The target was a bacterial GrpB family protein.

Target sequence: METKRKVEVVCHQSEWKQQFDHEANILREVFGNLISDIHHIGSTAIPGIKAKPIIDMLIEVKEIDEVDHFNYKLYQLGYISKGENGIVNRRFFIKGDEFNRTHHVHIFQTGNKEIDRHIRFRDYLIKHPDEAEFYSNLKEELAKKYPYDIEEYIKGKDQFIKVIDQKAAKKNLD

Starting binder sequence: QSEEELEEELEYYKEQFRQNEHLSPYLEAIEEVAEENGLSLEEEIELMQAVMAIMQRFETEQREARGGSSEDYLEELLDDF

Structure prediction before any mutation:
Amino acid sequence: METKRKVEVVCHQSEWKQQFDHEANILREVFGNLISDIHHIGSTAIPGIKAKPIIDMLIEVKEIDEVDHFNYKLYQLGYISKGENGIVNRRFFIKGDEFNRTHHVHIFQTGNKEIDRHIRFRDYLIKHPDEAEFYSNLKEELAKKYPYDIEEYIKGKDQFIKVIDQKAAKKNLD
Amino acid sequence: QSEEELEEELEYYKEQFRQNEHLSPYLEAIEEVAEENGLSLEEEIELMQAVMAIMQRFETEQREARGGSSEDYLEELLDDF
Repeated sequence: METKRKVEVVCHQSEWKQQFDHEANILREVFGNLISDIHHIGSTAIPGIKAKPIIDMLIEVKEIDEVDHFNYKLYQLGYISKGENGIVNRRFFIKGDEFNRTHHVHIFQTGNKEIDRHIRFRDYLIKHPDEAEFYSNLKEELAKKYPYDIEEYIKGKDQFIKVIDQKAAKKNLD
Repeated sequence: QSEEELEEELEYYKEQFRQNEHLSPYLEAIEEVAEENGLSLEEEIELMQAVMAIMQRFETEQREARGGSSEDYLEELLDDF
């Protein structure tokens, strides 16, 4: 019987910003001038909302294929390299293991549309606290309903995320 | 940079090949090429990296040919928000 990863959603932690900053400094040293920028994304980047305690980081790089040369160095720092992991032209890393993760690192080449999509989603919810609160409550409810079923937890967020994604894209056009 | 560090890095890549069903069939061939051509540790590491990059490119092209991978996108991307 496979051990399933527990879905745990916790109150916002003031330490998440500092944990992001600390890891960002480490990753800047690893990648050097390959990095164009590093962003704190996902729910842990939105003050006041509940989230899984996994720091989501987005790194912009000048050349995505050069990232693969760093897989061993990231391994020495506790990362597992996941390749594209389902998203074309992404490099995905987890710090920790499949069951106990502290960081998710998403790496994209500058100009990739996913960069703006993640940033817009975060910024929209920061600017719209009622919708952020709804998202926070939704995640808490899903974690209670599906504590060992990450797939159902993710599916339960799907429609909300798509609606916010569309709204955030329209605000950028304004 | 040291020979010991290069040996550890090489073993890391060999283990990545062993654990990946799409890469593992190539490990013995890579080792044979390295031996037959007298590759240095650095050269053997570069060869393994090149094979991984080639296999990644083939997977990317297959996903794009199937119409954009929307199912893969939903599962992983939504967890990231």

All structures and binding outcomes here were predicted from modeled complexes, not measured.

The binder bearing E9D was predicted to fall far short of the starting design, which served as the initial reference. In the binder's first helix, Glu9 had rested against target Tyr72. Aspartate kept the charge but may have been too short to reach that ring, although the variant could not be placed reliably enough to tell.

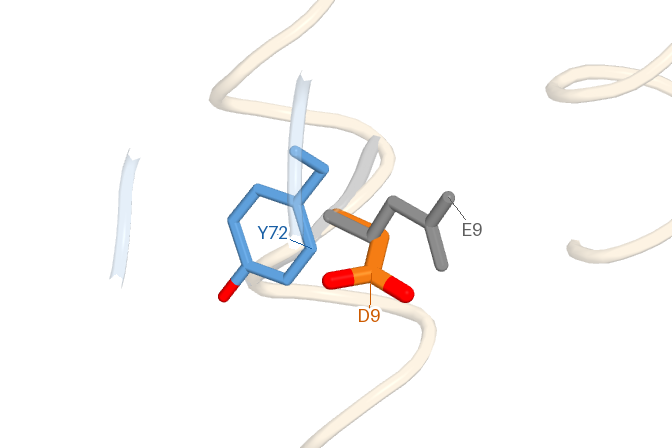
E9D near target Tyr72, with the variant overlaid on the earlier pose (old side chain gray, new one orange, target residues blue). The close-ups each come from a single predicted structure, whose polar contacts are dashed; the text counts only contacts that most of the models share.

With Y12W, the binder was predicted to bind far more readily. Tryptophan lay against target Asn71, Tyr72 and Tyr75, as tyrosine had, and its larger ring probably covered this helical patch better. The pose shifted, costing binder Arg63 its salt bridge to target Glu84, while binder Tyr13 and Gln49 gained hydrogen bonds to the backbone of target Asp68. This variant became the reference.

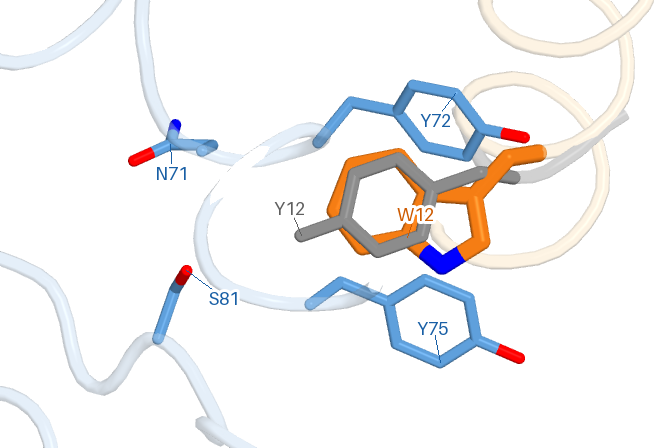
Y12W beside target Asn71, Tyr72, Tyr75 and Ser81.

Q49A with R63N counted as a heavy loss for predicted binding. In the binder's third helix, Gln49 had hydrogen-bonded to target Asp68 and His69, which alanine's methyl group could not do. Binder Asn63 also lost arginine's contact with target Gly86. The missing hydrogen bonds offered a plausible cause, but the edits were not tested separately.

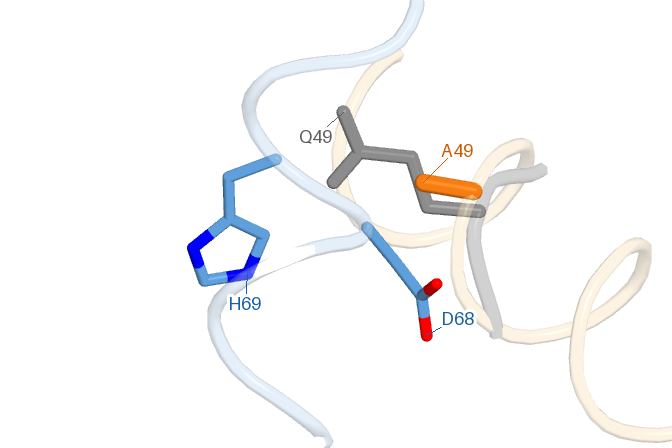
Q49A beside target Asp68 and His69.

Predicted affinity after L78G stood about level with that of the reference, and the edit was not kept. Leu78, in the binder's fourth helix, had leaned on target Ile154 and Asp158, whereas glycine made no lasting contact. That packing was apparently dispensable.

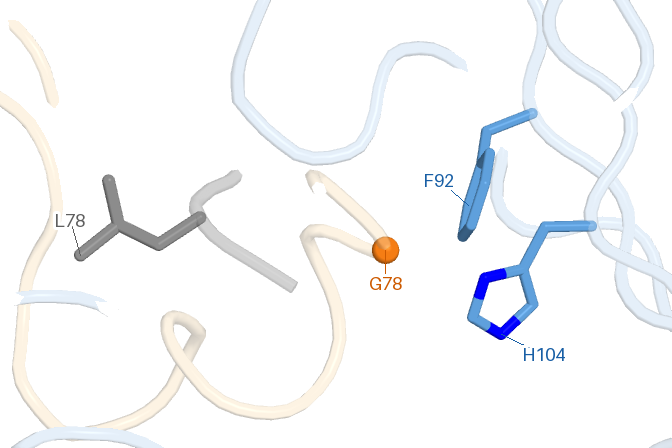
L78G with target Phe92 and His104, the earlier binder overlaid on the new pose.

For E8L, the computed change in binding was negligible. Both glutamate and leucine only grazed target Tyr72, so exchanging a charge for a hydrophobic group probably mattered little at this edge of the interface.

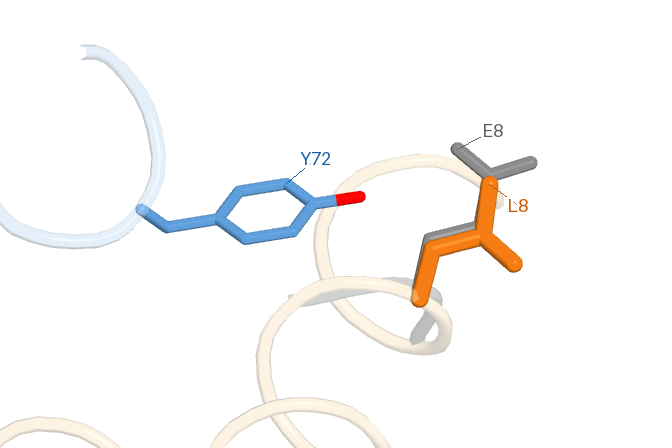
E8L near target Tyr72.

The variant carrying M52H and L78V underperformed the reference by a wide margin in the prediction. Binder His52, like methionine, scarcely reached target Asn71. The shorter Val78 kept contact with target Ile154 but lost target Asp158. Since glycine had been tolerated at that position, reduced packing did not readily explain the drop.

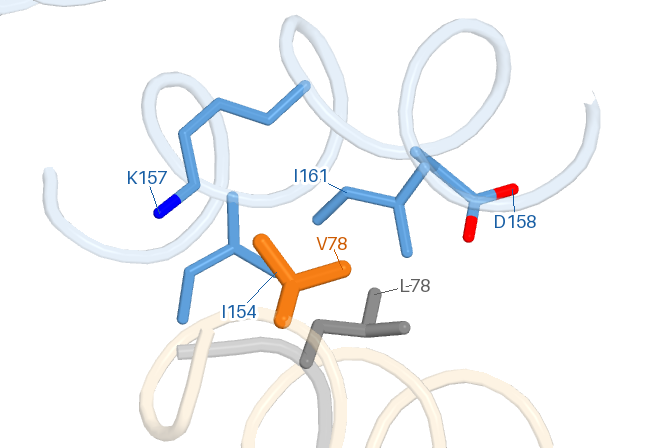
L78V among target Ile154, Lys157, Asp158 and Ile161.

Given Q49S and E76Y, the binder was expected to bind much less readily. Serine, polar but short, lost glutamine's hydrogen bonds to target Asp68 and His69. Binder Glu76 had formed a salt bridge with target Arg101, hydrogen-bonded to target Asn85 and touched target Phe92, while the uncharged tyrosine merely brushed Asn85. Either edit could have done the damage.

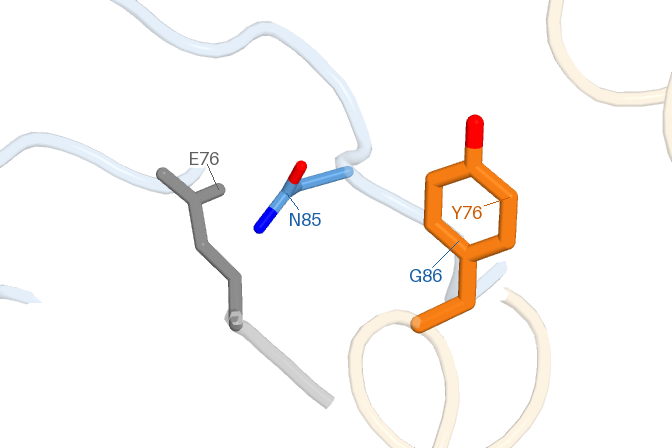
E76Y near target Asn85 and Gly86, the earlier binder overlaid on the new pose.

Y13V with L74I amounted to a loss for modeled binding. Valine lacked the reach and the hydroxyl that had let binder Tyr13 hydrogen-bond to target Asn71 and the Asp68 backbone. Binder Ile74 kept little of leucine's contact with target Ile154. Binder Gln49 also traded its usual partners for target Asn71, so a disturbed polar network may have contributed.

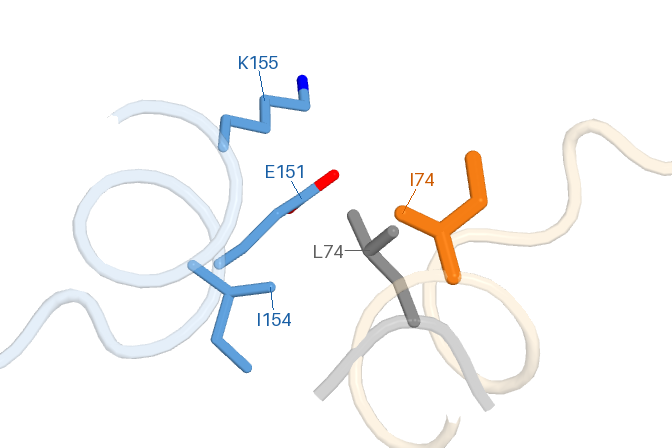
L74I near target Glu151, Ile154 and Lys155.

Computed affinity after Q49F stood far below that of the reference. Phenylalanine still lay against target Asp68 and His69, but its ring could not reproduce the amide's hydrogen bonds. The pose moved, and binder Tyr13 lost its hydrogen bonds too. Together with the alanine and serine variants, this suggested that binder position 49 needed both length and polarity.

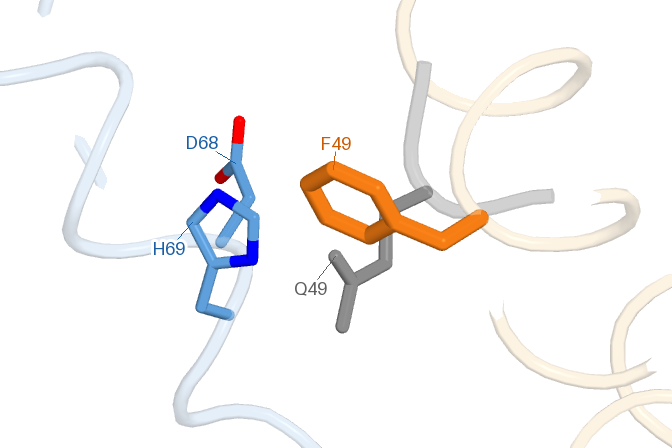
Q49F beside target Asp68 and His69.

For W12H, the predicted change in binding was a large decrease. Binder Trp12 had covered target Asn71, Tyr72 and Tyr75, and with histidine no dependable binding arrangement emerged. The order of tryptophan, then tyrosine, then histidine was consistent with a patch that rewarded a broad, hydrophobic ring.

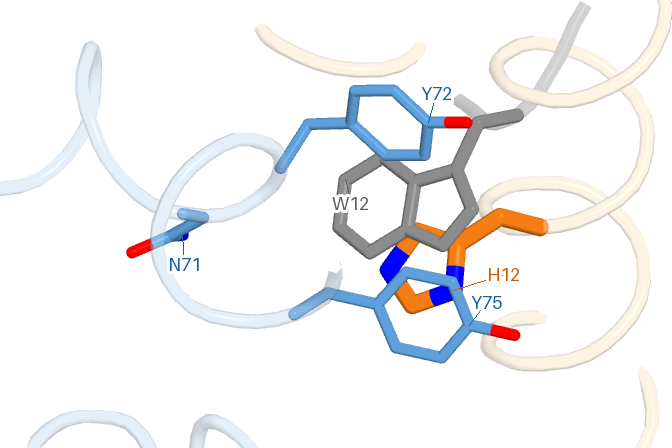
W12H with target Asn71, Tyr72 and Tyr75.

The binder bearing A53R and D80G was predicted to outperform the reference. Where binder Ala53 had hardly met the target, arginine formed salt bridges with target Asp65 and Asp68, despite the nearby positive charge of target Arg91.

In the binder's tail, Asp80 had paired with target Arg90 and hydrogen-bonded to target His106, but had also sat near the negative target Asp56. Glycine gave up those contacts and used its backbone to hydrogen-bond to target Gly42 and His118. Better charge matching and a more flexible tail may both have helped, though neither edit was isolated. Both joined Y12W in the new reference.

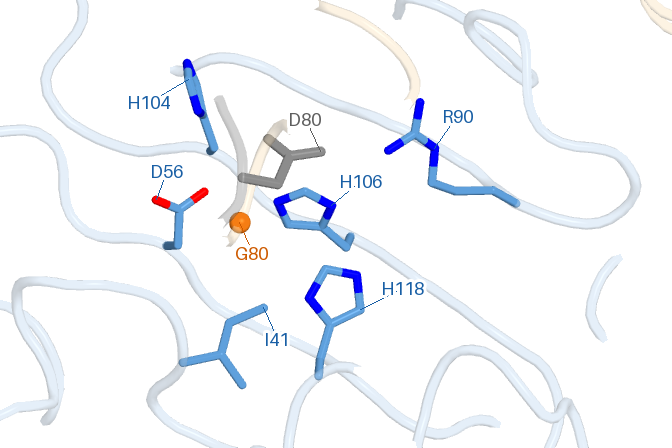
D80G among target Ile41, Asp56, Arg90, His104, His106 and His118.

With M52Y and E75Q, the modeled binder bound less readily. Binder Tyr52 reached target Gly83, whereas methionine had only skimmed target Asn71. The neutral Gln75, however, lost glutamate's salt bridge to target Arg5 and its packing against target Ile154. That loss was a reasonable suspect, though the bulkier residue at binder position 52 could also have been responsible.

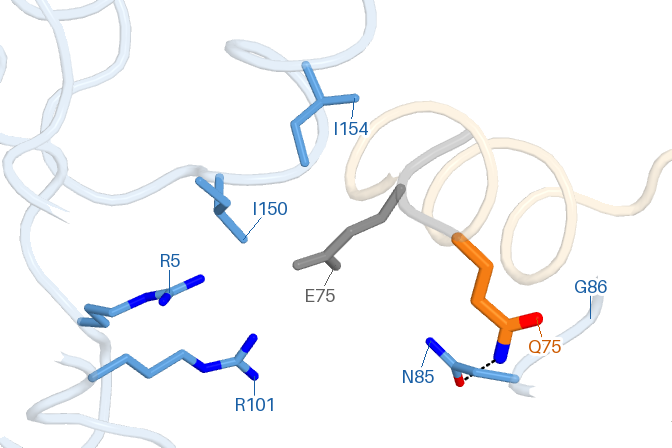
E75Q with target Arg5, Gly86, Ile154 and nearby residues.

L77T rated as neutral for predicted binding and was not carried forward. Threonine met target Ile87 as leucine had, suggesting that its methyl group supplied enough nonpolar surface for this loop contact.

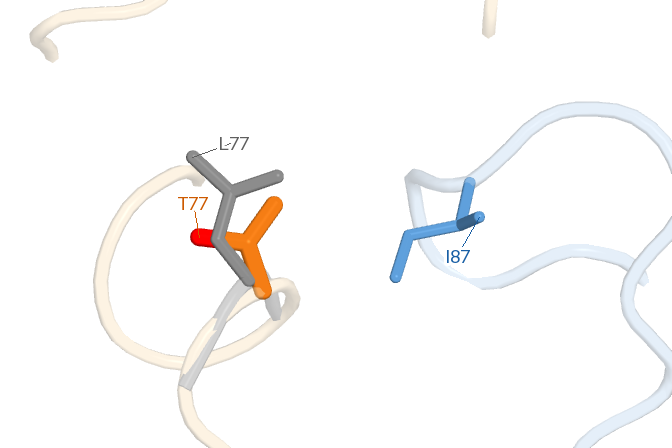
L77T beside target Ile87.

Expected affinity after R63M remained close to that of the reference. Binder Arg63 had hydrogen-bonded to the backbone of target Gly86, and methionine settled against the same residue instead. A positive charge seemed unnecessary here.

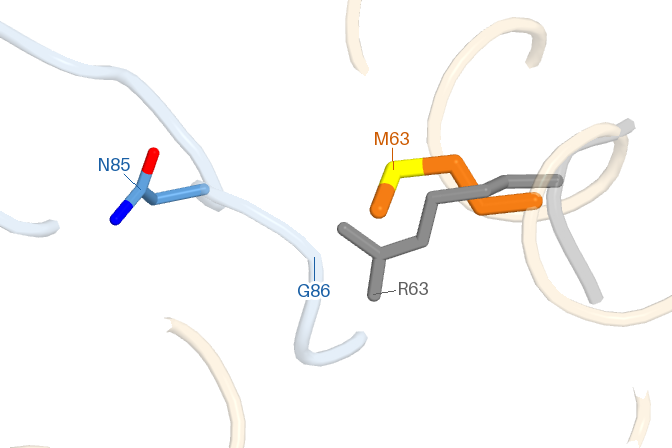
R63M near target Asn85 and Gly86.

For F81Y, the prediction showed essentially no change in binding. The binder's terminal Phe81 had nestled among target Arg117, His118, Phe121 and Ile161, with its backbone hydrogen-bonded to target Tyr135. Tyrosine lost the Arg117 and Tyr135 contacts but kept the remaining ring packing, which apparently sufficed.

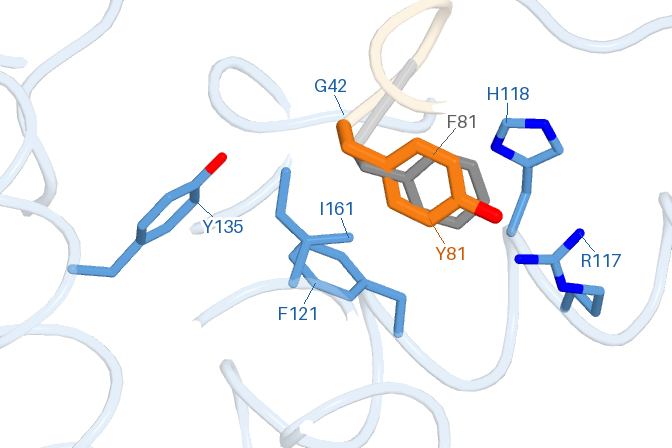
F81Y among target Arg117, His118, Phe121, Tyr135 and Ile161.

The variant combining R63M and F81Y was predicted to perform like the reference. Binder Met63 again rested on target Gly86, and binder Tyr81 occupied the same pocket, this time retaining the backbone bond to target Tyr135. These individually neutral edits did not add up to a gain.

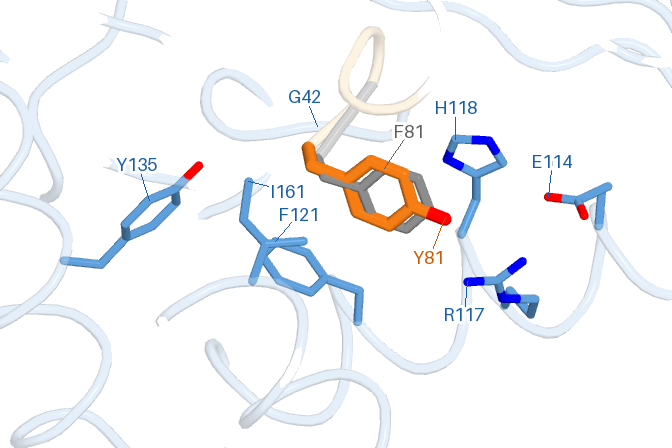
F81Y in the variant with R63M, showing target Arg117, His118, Phe121, Tyr135 and Ile161.

With Q56S and F81Y, the binder was expected to bind about as before. Binder Ser56 hydrogen-bonded to the backbone of target Glu84, a residue glutamine had only grazed. Binder Tyr81 kept phenylalanine's contacts and added a hydrogen bond to target Arg117. The new bonds may simply have replaced bonds to water, and neither edit was kept.

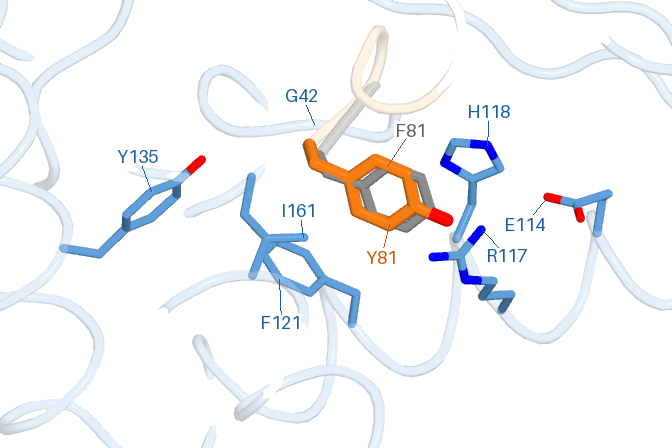
F81Y in the variant with Q56S, showing target Arg117, His118, Phe121, Tyr135 and Ile161.

The best design overall carried Y12W, A53R and D80G. It was predicted to bind far better than the starting design, and its interface was modeled with confidence.

Final binder sequence: QSEEELEEELEWYKEQFRQNEHLSPYLEAIEEVAEENGLSLEEEIELMQAVMRIMQRFETEQREARGGSSEDYLEELLDGF

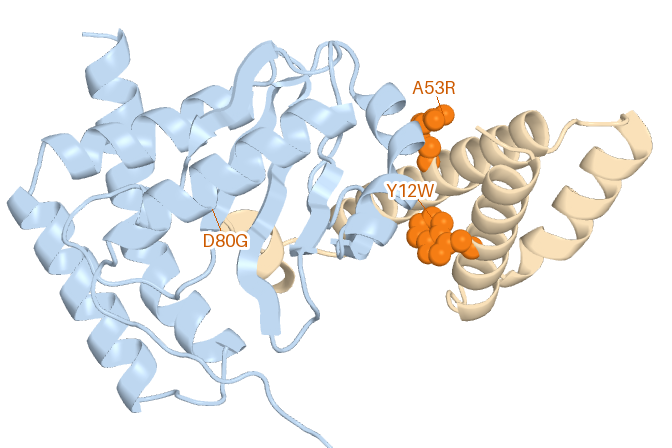
The whole final complex, with the target pale blue, the binder pale orange and side chains that differ from the start as orange spheres.

The predictions most clearly favored a large aromatic side chain at binder position 12, against target Asn71, Tyr72 and Tyr75, with glutamate retained at binder position 9. Beside that patch, they favored long hydrogen-bonding side chains, binder Tyr13 and Gln49, directed at target Asp68, His69 and Asn71. On the weaker evidence of paired edits, they also favored matching the target's charges: binder Arg53 toward target Asp65 and Asp68, glutamates at binder positions 75 and 76, and glycine in place of binder Asp80 near target Asp56.

Either phenylalanine or tyrosine at binder position 81 suited the pocket around target His118, Phe121 and Ile161, and binder positions 8, 56, 63, 77 and 78 each tolerated an edit without benefit. The models argued against shortening binder Glu9, shrinking the ring of binder Trp12, or replacing binder Gln49 with a short or nonpolar side chain. They also left reason for caution about changing binder Met52, since both variants that did so fared worse, each alongside another edit.